# Fitting an antibody to an acidic helix and its greasy neighbors

Carboxylates are awkward things to bury. They give up their water reluctantly, so a binder that covers them must offer hydrogen bonds or positive charge in return. This site on a bacterial DUF2023 domain-containing protein posed that problem along an acidic helix, with nonpolar side chains close by on the same helix, a neighboring strand and another helix.

Target sequence: MELFKNLIYEYKKGMRDLALYTCESDLVEEFIIILEKMKIQYLFINLPKNKSNLFFGNPFCLEIVRRFSNKELSKLSPYEDFILGIMLGYSRNEQYHRVLSRI

Starting antibody Fv: VH: QVQLQESGPGLVKPSETLSLTCTVSGGSITQSGIYWTWIRQSPGKGLEWIGHIDRRGRTYYNPSLKSRLTISIDTSKTQFSLKLSSVTAADTAIYYCVRWDLYTNSYIWGQGTMVTVSS VL: DIQMTQSPSSLSASVGDRVTITCQASQDIFFNLNWYQQKPGKAPKLLIYDADALQTGVPSRFSGSGSGTDFTFTISSLQPEDIATYFCQHNSALLIAFGGGTKVEIK

Here is the predicted structure of the unmutated complex.
């Protein structure tokens, strides 16, 4: 819960355009209720073993995530993985090196 | 297979309270992400969402009906219910109970029950 | 509270015609919009969810498009069994509202 609230804070302050919070699938509803109260757009993706990825933030970023080739983030192409890392606000220099090492 | 069945009086007098029950079979009523929903359909007005309730008793009501509306859930009987007070002829409709699954974005509809408001 | 404006309220078309129905939301609902088919005496049947996703078992002549506030439902080649009333419905903000419906008839 504290990590989730920190991601909301960073988004509302403009420090990130997109947030990702991974949780157990049967807990997603409670996080969605919080996001709805704050009028933050979201997208969740069910994963195996009762896990889900909850994305929230900029609607354009959410649409890009919705169009990714695979629901499992570990199976994204190197370029899709790079796009995601940039949108999530990870270190840009690390993302540059990461994608170049994978192609 | 989850199934929903509406029950209650088909005739209600004006100014009285409309009371309906939805009995849920073939599944749990306590699942996360399920919204137990009432929707009605009147001739010429189309479909109108009334409200819904989740497993924890949190309610969401159509603002146009909120002042007259109570939705409740009874987990021990696997039922949820609707009470709409001070009814008029405008409340004459087919009433559906509906299971909305937020996680799969799927809907299961009951067969509907006709309620007529008349003296 | 989010209102849905659906148009037209009715239409007549020939078998094989392309049919287009529109819905407008009073505020941004992202892609949280569904399309239903309802035949007389039956509960509504879900055809399209999340604006453009085809429900399992629904013929491919049905499609949806749009996001935000403007949405379109299309029957690419109208068939006799498609005579029905069609509704849009949003489920944004954990709430539900329906459009007024479109009665589709064969001329």
């Amino acid at each position: 819960m504290e990590l989730f609230k920190n991601l909301i804070y960073e988004y509302k302050k403009g420090m990130r355009d997109l947030a990702l919070y991974t949780c157990e699938s049967d807990l997603v509803e409670e996080f969605i209720i919080i996001l709805e109260k704050m009028k933050i757009q979201y997208l969740f993706i069910n994963l195996p073993k009762n896990k889900s990825n909850l994305f929230f933030g900029n609607p354009f970023c959410l649409e890009i995530v919705r169009r990714f080739s695979n629901k499992e983030l570990s199976k994204l192409s190197p370029y899709e993985d790079f796009i995601l890392g940039i949108m999530l606000g990870y270190s840009r220099n690390e993302q540059y090196h990461r994608v170049l090492s994978r192609i | 297979q989850v199934q929903l069945q509406e029950s209650g009086p088909g005739l209600v007098k004006p100014s009285e309270t409309l009371s309906l029950t939805c009995t849920v079979s073939g599944g749990s009523i306590t699942q996360s992400g399920i919204y137990w929903t009432w929707i009605r359909q009147s001739p010429g007005k189309g479909l109108e969402w009334i409200g819904h309730i989740d497993r924890r008793g949190r309610t969401y009501y159509n603002p146009s009906l909120k002042s007259r509306l109570t939705i409740s859930i009874d987990t021990s009987k696997t039922q949820f219910s609707l009470k709409l007070s001070s009814v008029t002829a405008a409340d004459t409709a087919i009433y559906y109970c509906v299971r909305w699954d937020l996680y799969t974005n799927s809907y299961i509809w009951g067969q509907g029950t006709m309620v007529t408001v008349s003296s | 509270d989010i209102q849905m404006t659906q148009s037209p309220s009715s239409l007549s078309a020939s078998v094989g015609d392309r049919v287009t129905i529109t819905c407008q939301a009073s505020q941004d609902i992202f892609f949280n919009l569904n399309w239903y088919q309802q035949k007389p005496g039956k509960a509504p049947k879900l055809l399209i969810y999340d604006a453009d996703a085809l429900q399992t078992g629904v013929p491919s002549r049905f499609s949806g498009s749009g996001s935000g506030t403007d949405f379109t439902f299309t029957i690419s080649s109208l068939q006799p069994e498609d005579i029905a009333t069609y509704f849009c419905q949003h489920n944004s903000a954990l709430l539900i509202a329906f459009g007024g419906g479109t009665k589709v008839e064969i001329k």

All structures and binding verdicts here came from computation, not experiment. H: and L: mark the antibody's heavy and light chains, each numbered sequentially, and residues without a prefix belong to the target. A script chose the substitutions, and each design was compared with the parent sequence, the best one up to that point.

## Design 1: H:Y103R

With H:Y103R, the binder was predicted to hold the target far less firmly. In CDR-H3, H:Tyr103 had lain against Val28, Glu29 and Phe44 and hydrogen-bonded to the backbone of Ser25 and Glu29. The arginine variant could not be placed reliably, which suggested that, in this parent, a flexible cation did not make up for the ring.

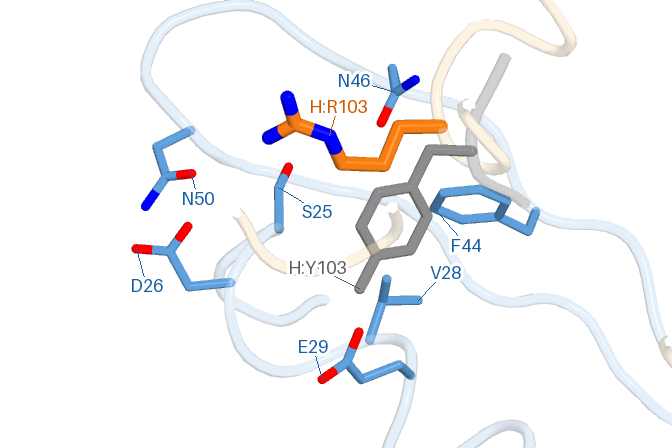
H:Y103R near Ser25, Val28, Glu29 and Phe44, with the old side chain gray, the new one orange and target residues blue. Each close-up shows one of several predicted models, with close polar atoms joined by dashes; the text counts only contacts that most of the models share.

## Design 2: L:F30S

In the L:F30S variant, predicted recognition of the target was much poorer. L:Phe30 in CDR-L1 had rested on Leu62, and without it no dependable binding geometry emerged. Serine was probably too small and polar to cover that leucine.

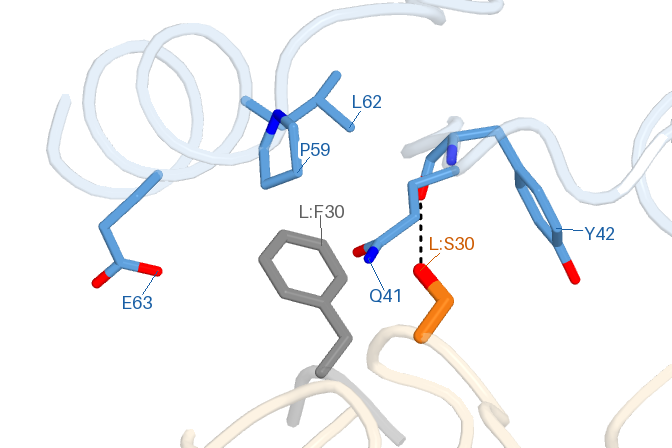
L:F30S near Pro59, Leu62 and Glu63.

## Design 3: H:R55Y

Our calculations indicated that H:R55Y disfavored complex formation. H:Arg55 in CDR-H2 had only grazed Glu29, and the variant's placement was uncertain. Removing positive charge near an acidic helix may have mattered, but direct contacts explained little.

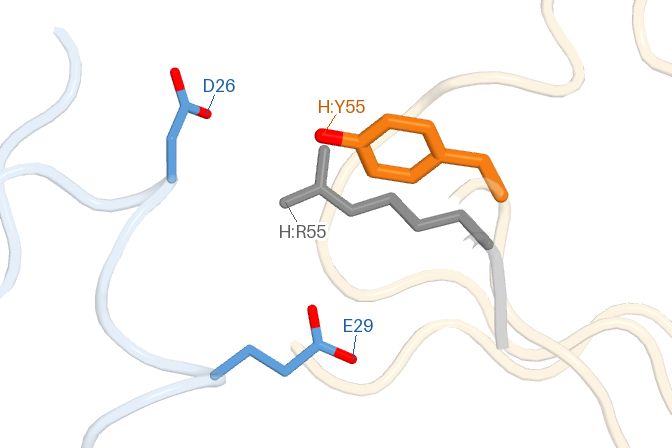
H:R55Y near Asp26 and Glu29.

## Design 4: H:Y60H

H:Y60H probably made a much worse binder, according to the model. H:Tyr60, also in CDR-H2, had just brushed Ile33, and the histidine variant gave no trustworthy complex. So faint a contact did not account for so large a loss.

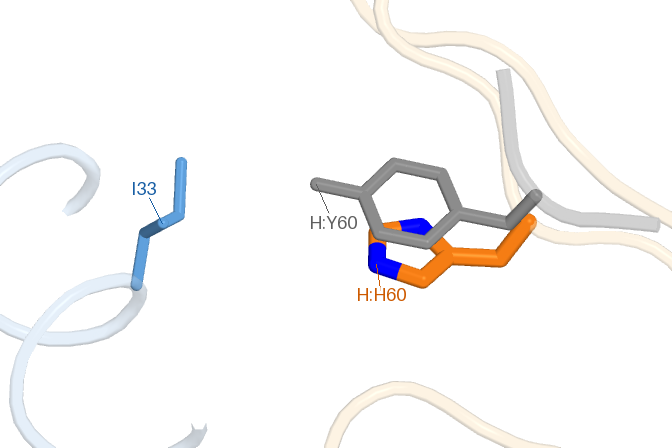
H:Y60H beside Ile33.

## Design 5: L:F31K

Compared with the parent sequence, L:F31K was predicted to reduce affinity sharply. L:Phe31 in CDR-L1 had packed against Leu43 and Arg66, whereas the lysine variant could not be positioned with confidence. An aromatic face suits both leucine and arginine, and lysine presumably gave that up while bringing like charges together.

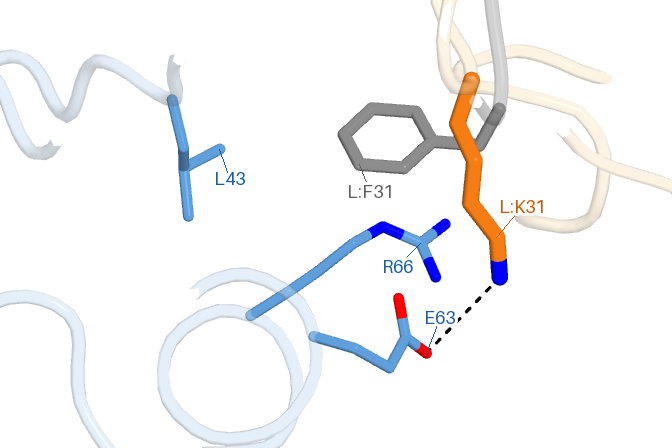
L:F31K near Leu43 and Arg66.

## Design 6: H:D54N and H:L102T

After H:D54N and H:L102T, the binder was expected to bind far more loosely. H:Asp54 in CDR-H2 had sat near the like charge of Glu29, while H:Leu102 in CDR-H3 had lightly touched Glu29, Ile32 and Phe44. The modelled complex was unreliable, and the effects of the substitutions could not be separated.

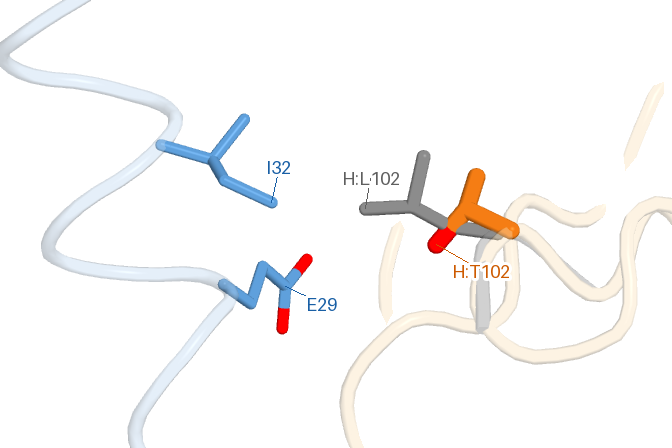
H:L102T near Glu29 and Ile32, with the variant laid onto the earlier design's pose.

## Design 7: L:A93I

With L:A93I, the binder was predicted to hold the target far more firmly. L:Ala93 in CDR-L3 had offered only a backbone hydrogen bond to Glu36. Isoleucine kept that bond and packed against Ile32, Ile33 and Glu36, apparently covering a nonpolar stretch of helix beyond alanine's reach.

Elsewhere, H:Leu102 settled against Glu29, and backbone hydrogen bonds linked L:Asp28 to Gln41 and L:Leu94 to Glu36. Glu29 lost its salt bridge with H:Arg58 and its backbone's bond to H:Tyr103. This design became the parent sequence.

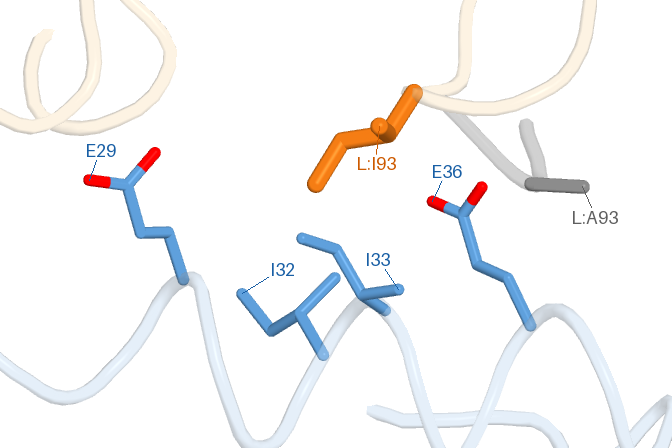
L:A93I near Ile32, Ile33 and Glu36, with the old binder laid onto the new pose.

## Design 8: H:D54N

In the H:D54N variant, computed recognition of the target was poorer. Locally the change looked attractive, since a hydrogen bond to Glu29 replaced a like-charge pairing. But H:Ser32 lost its own bond to Glu29, L:Phe30 came away from Glu63, and L:Phe31 left Leu43. Those losses may have outweighed the local gain.

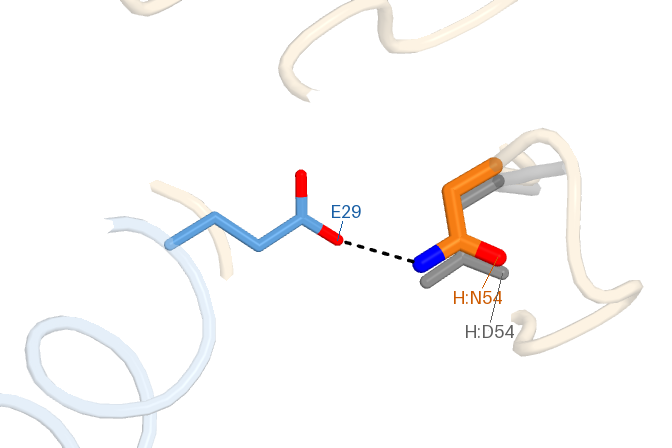
H:D54N beside Glu29.

## Design 9: H:Y60V

Our calculations indicated that H:Y60V disfavored complex formation. Tyrosine's light touch on Ile33 gave way to no lasting contact. H:Ser32 gained a hydrogen bond to the Asp26 side chain, but lost its packing there and its bonds to the Asp26 backbone and Glu29. Given that histidine had also fared badly, the tyrosine may have helped position the nearby loops.

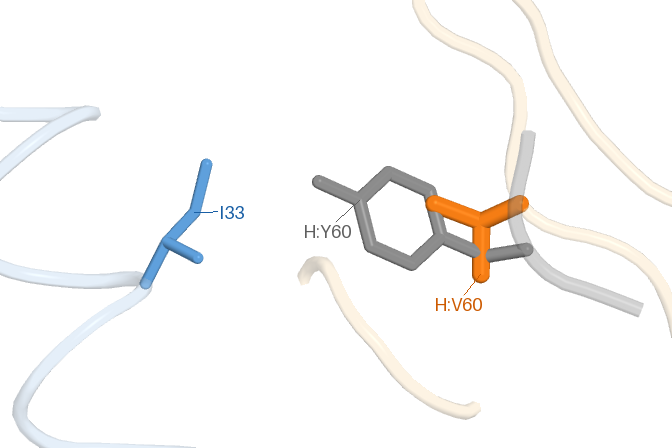
H:Y60V beside Ile33.

## Design 10: H:G33R and H:R56N

The model marked H:G33R with H:R56N as probably a worse binder. In CDR-H1, H:Arg33 retained glycine's backbone hydrogen bond to Glu29, formed a salt bridge with Asp26, and packed on Ser25 while bonding to its backbone. In CDR-H2, however, H:Asn56 abandoned arginine's salt bridge with Glu30 and found no stable partner.

H:Ser32 also shifted as in design 9, and H:Tyr103 gained packing on Asn46. Losing the Glu30 bridge was a plausible cost, but neither substitution was tested alone.

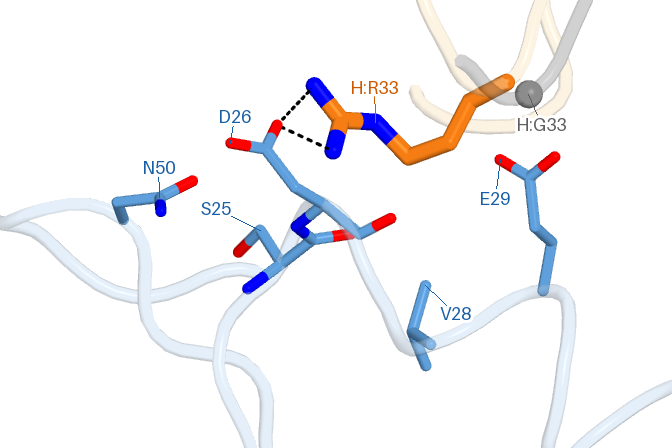
H:G33R near Ser25, Asp26 and Glu29.

## Design 11: H:Y35L and L:S92A

Relative to the parent sequence, H:Y35L with L:S92A was predicted to reduce affinity greatly. H:Tyr35 in CDR-H1 had hydrogen-bonded to Glu29, and L:Ser92 in CDR-L3 had skimmed Glu36. The variant lacked both hydroxyls and an aromatic ring, and its binding geometry was unresolved, so either substitution could have been responsible.

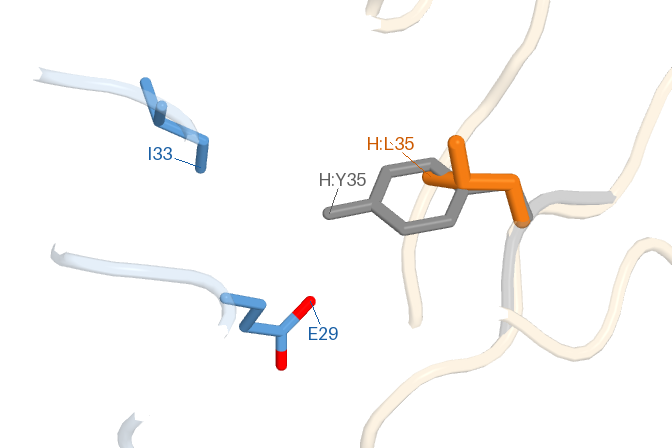
H:Y35L near Glu29 and Ile33, with the variant laid onto the earlier design's pose.

## Design 12: H:Y35F

After H:Y35F, the binder was expected to bind about as before. Phenylalanine could not hydrogen-bond to Glu29 and made only glancing contact. H:Ser32 also lost its bonds to Glu29 and the Asp26 backbone, and L:Asp28 its bond to Gln41. The tyrosine hydroxyl thus seemed dispensable, at least with the ring in place. The parent sequence was kept.

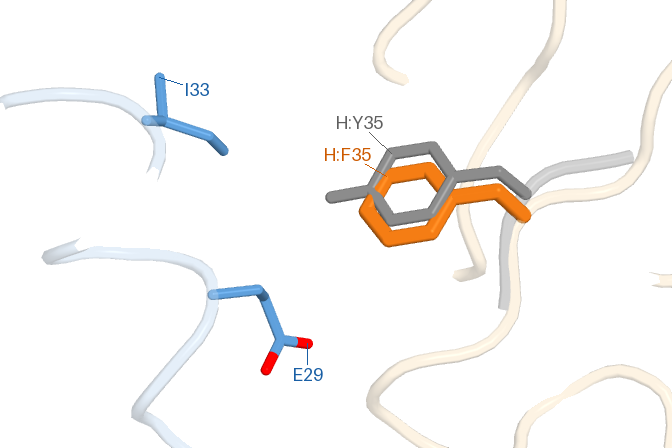
H:Y35F near Glu29 and Ile33.

## Design 13: H:G33N and H:Y103R

With H:G33N and H:Y103R, the binder was predicted to hold the target more firmly. H:Asn33 kept glycine's backbone bond to Glu29, packed against that residue, and hydrogen-bonded to the backbone of Ser25 and Glu29.

In the parent, H:Tyr103 had bonded to the backbone of Ser25 and Asp26 and packed on Ser25, Val28, Glu29 and Phe44. H:Arg103 gave up Asp26 and Glu29 but kept the other packing and a backbone bond to Asn46. It added packing on Asn46 and hydrogen bonds to the Ser25 and Asn46 side chains. Elsewhere, H:Ser32 released Glu29, L:Asp28 released Gln41, and L:Phe30 left Glu63.

The same arginine had fared poorly in design 1, so context evidently mattered. H:Asn33 may have taken over tyrosine's backbone bonding, though L:Ile93 was also present this time. Both substitutions were carried forward in the new parent sequence.

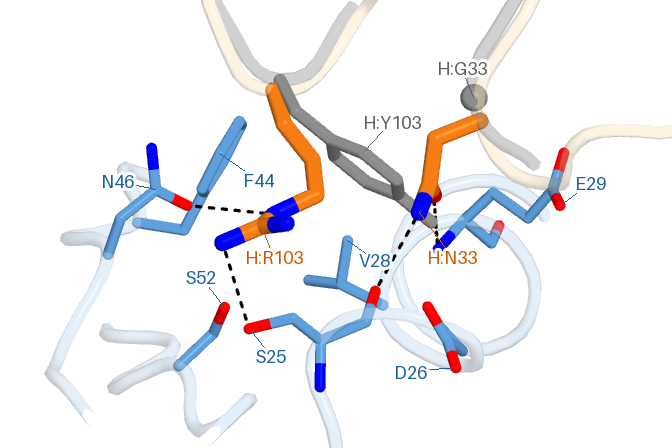
H:Y103R and H:G33N near Ser25, Val28, Glu29, Phe44 and Asn46.

## Design 14: H:R56K

In the H:R56K variant, predicted recognition of the target was intact. Lysine formed a salt bridge with Glu30 just as arginine had, suggesting that charge mattered more here than the shape of the group carrying it. The parent sequence retained arginine.

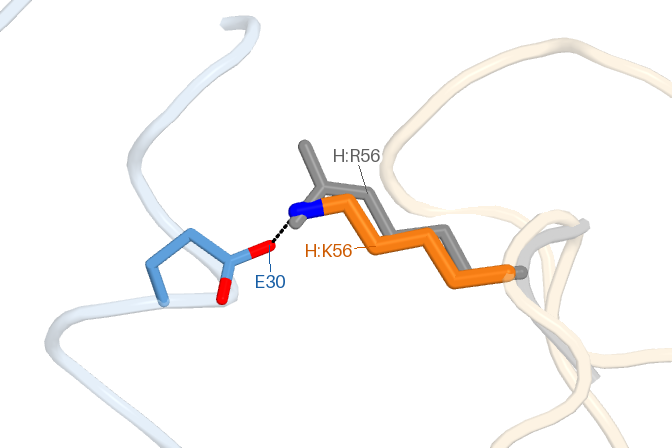
H:R56K beside Glu30.

## Design 15: H:R56K and L:S92I

Our calculations indicated that H:R56K with L:S92I strongly disfavored complex formation. Lysine again paired with Glu30, and L:Ile92 pressed against Glu36, which serine had hardly reached. Meanwhile, L:Phe30 lost its packing on Gln41, and L:Asp50 its backbone hydrogen bond to Arg66. Because H:R56K alone had been neutral, the evidence pointed to isoleucine, whose bulk may have nudged the light chain out of position.

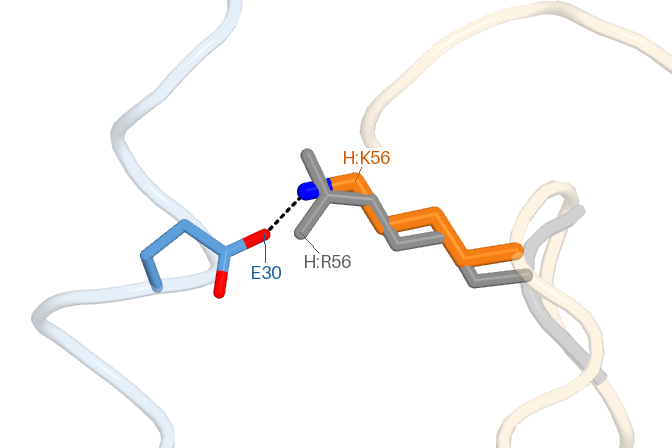
H:R56K beside Glu30.

## Design 16: L:F30S and L:S92I

L:F30S with L:S92I was modelled as probably a much worse binder. In the parent, L:Phe30 had covered Gln41, Pro59 and Leu62, while L:Ser92 lay at the fringe of Glu36. No convincing complex emerged for the variant. Each substitution had appeared in a poor design before, and shrinking one side chain evidently did not offset enlarging the other.

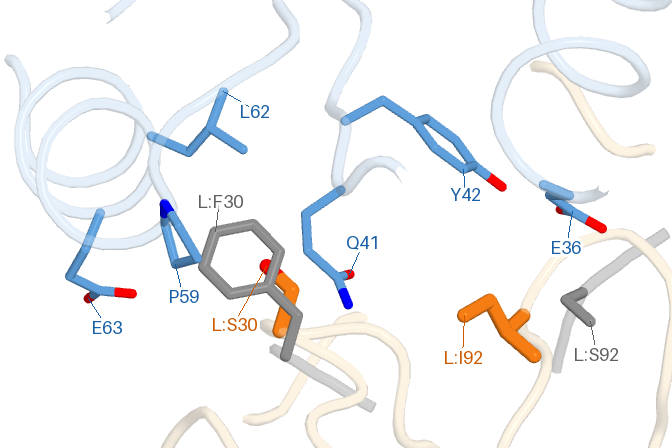
L:F30S and L:S92I near Glu36, Gln41, Pro59 and Leu62, with the variant laid onto the earlier design's pose.

## What this target wants from a binder

The best overall was design 13, carrying L:A93I, H:G33N and H:Y103R. It had a confidently modelled interface and was predicted to bind far better than the starting antibody.

Final sequence: VH: QVQLQESGPGLVKPSETLSLTCTVSGGSITQSNIYWTWIRQSPGKGLEWIGHIDRRGRTYYNPSLKSRLTISIDTSKTQFSLKLSSVTAADTAIYYCVRWDLRTNSYIWGQGTMVTVSS VL: DIQMTQSPSSLSASVGDRVTITCQASQDIFFNLNWYQQKPGKAPKLLIYDADALQTGVPSRFSGSGSGTDFTFTISSLQPEDIATYFCQHNSILLIAFGGGTKVEIK

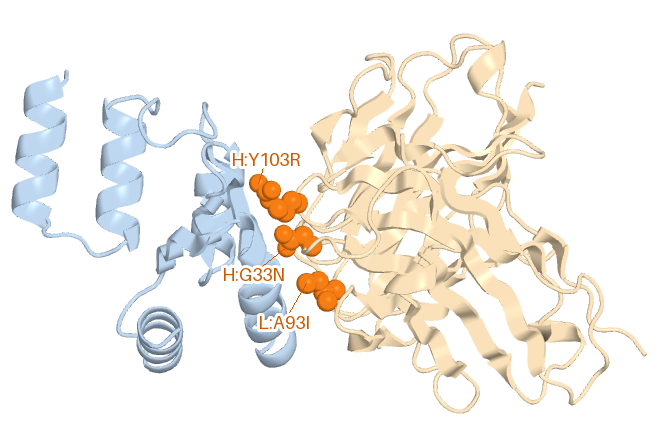
The whole final complex, with the target pale blue, the binder pale orange and side chains that differ from the start as orange spheres.

On the light chain, the predictions favored nonpolar cover: isoleucine at position 93 against Ile32 and Ile33, and phenylalanines at 30 and 31 over Leu62, Leu43 and Arg66. L:Leu94 against Glu36 and Lys37, and a salt bridge from L:Asp52 to Arg66, rounded out that side, though neither position was varied.

On the heavy chain, they favored polar partners for the acidic helix. Either arginine or lysine served at position 56 opposite Glu30, while H:Arg58 bridged Glu29 and Glu30. H:Asn33 and H:Arg103 were favored as a pair, bonding to Ser25, Glu29 and Asn46 while the arginine and H:Leu102 covered Phe44. Either tyrosine or phenylalanine suited position 35.

The predictions argued against serine or lysine in place of the light-chain phenylalanines, bulk at L:Ser92, and arginine at heavy position 103 on its own in the starting antibody. They also favored leaving H:Asp54, H:Arg55 and H:Tyr60 alone, even though their direct contacts looked unfavorable or slight.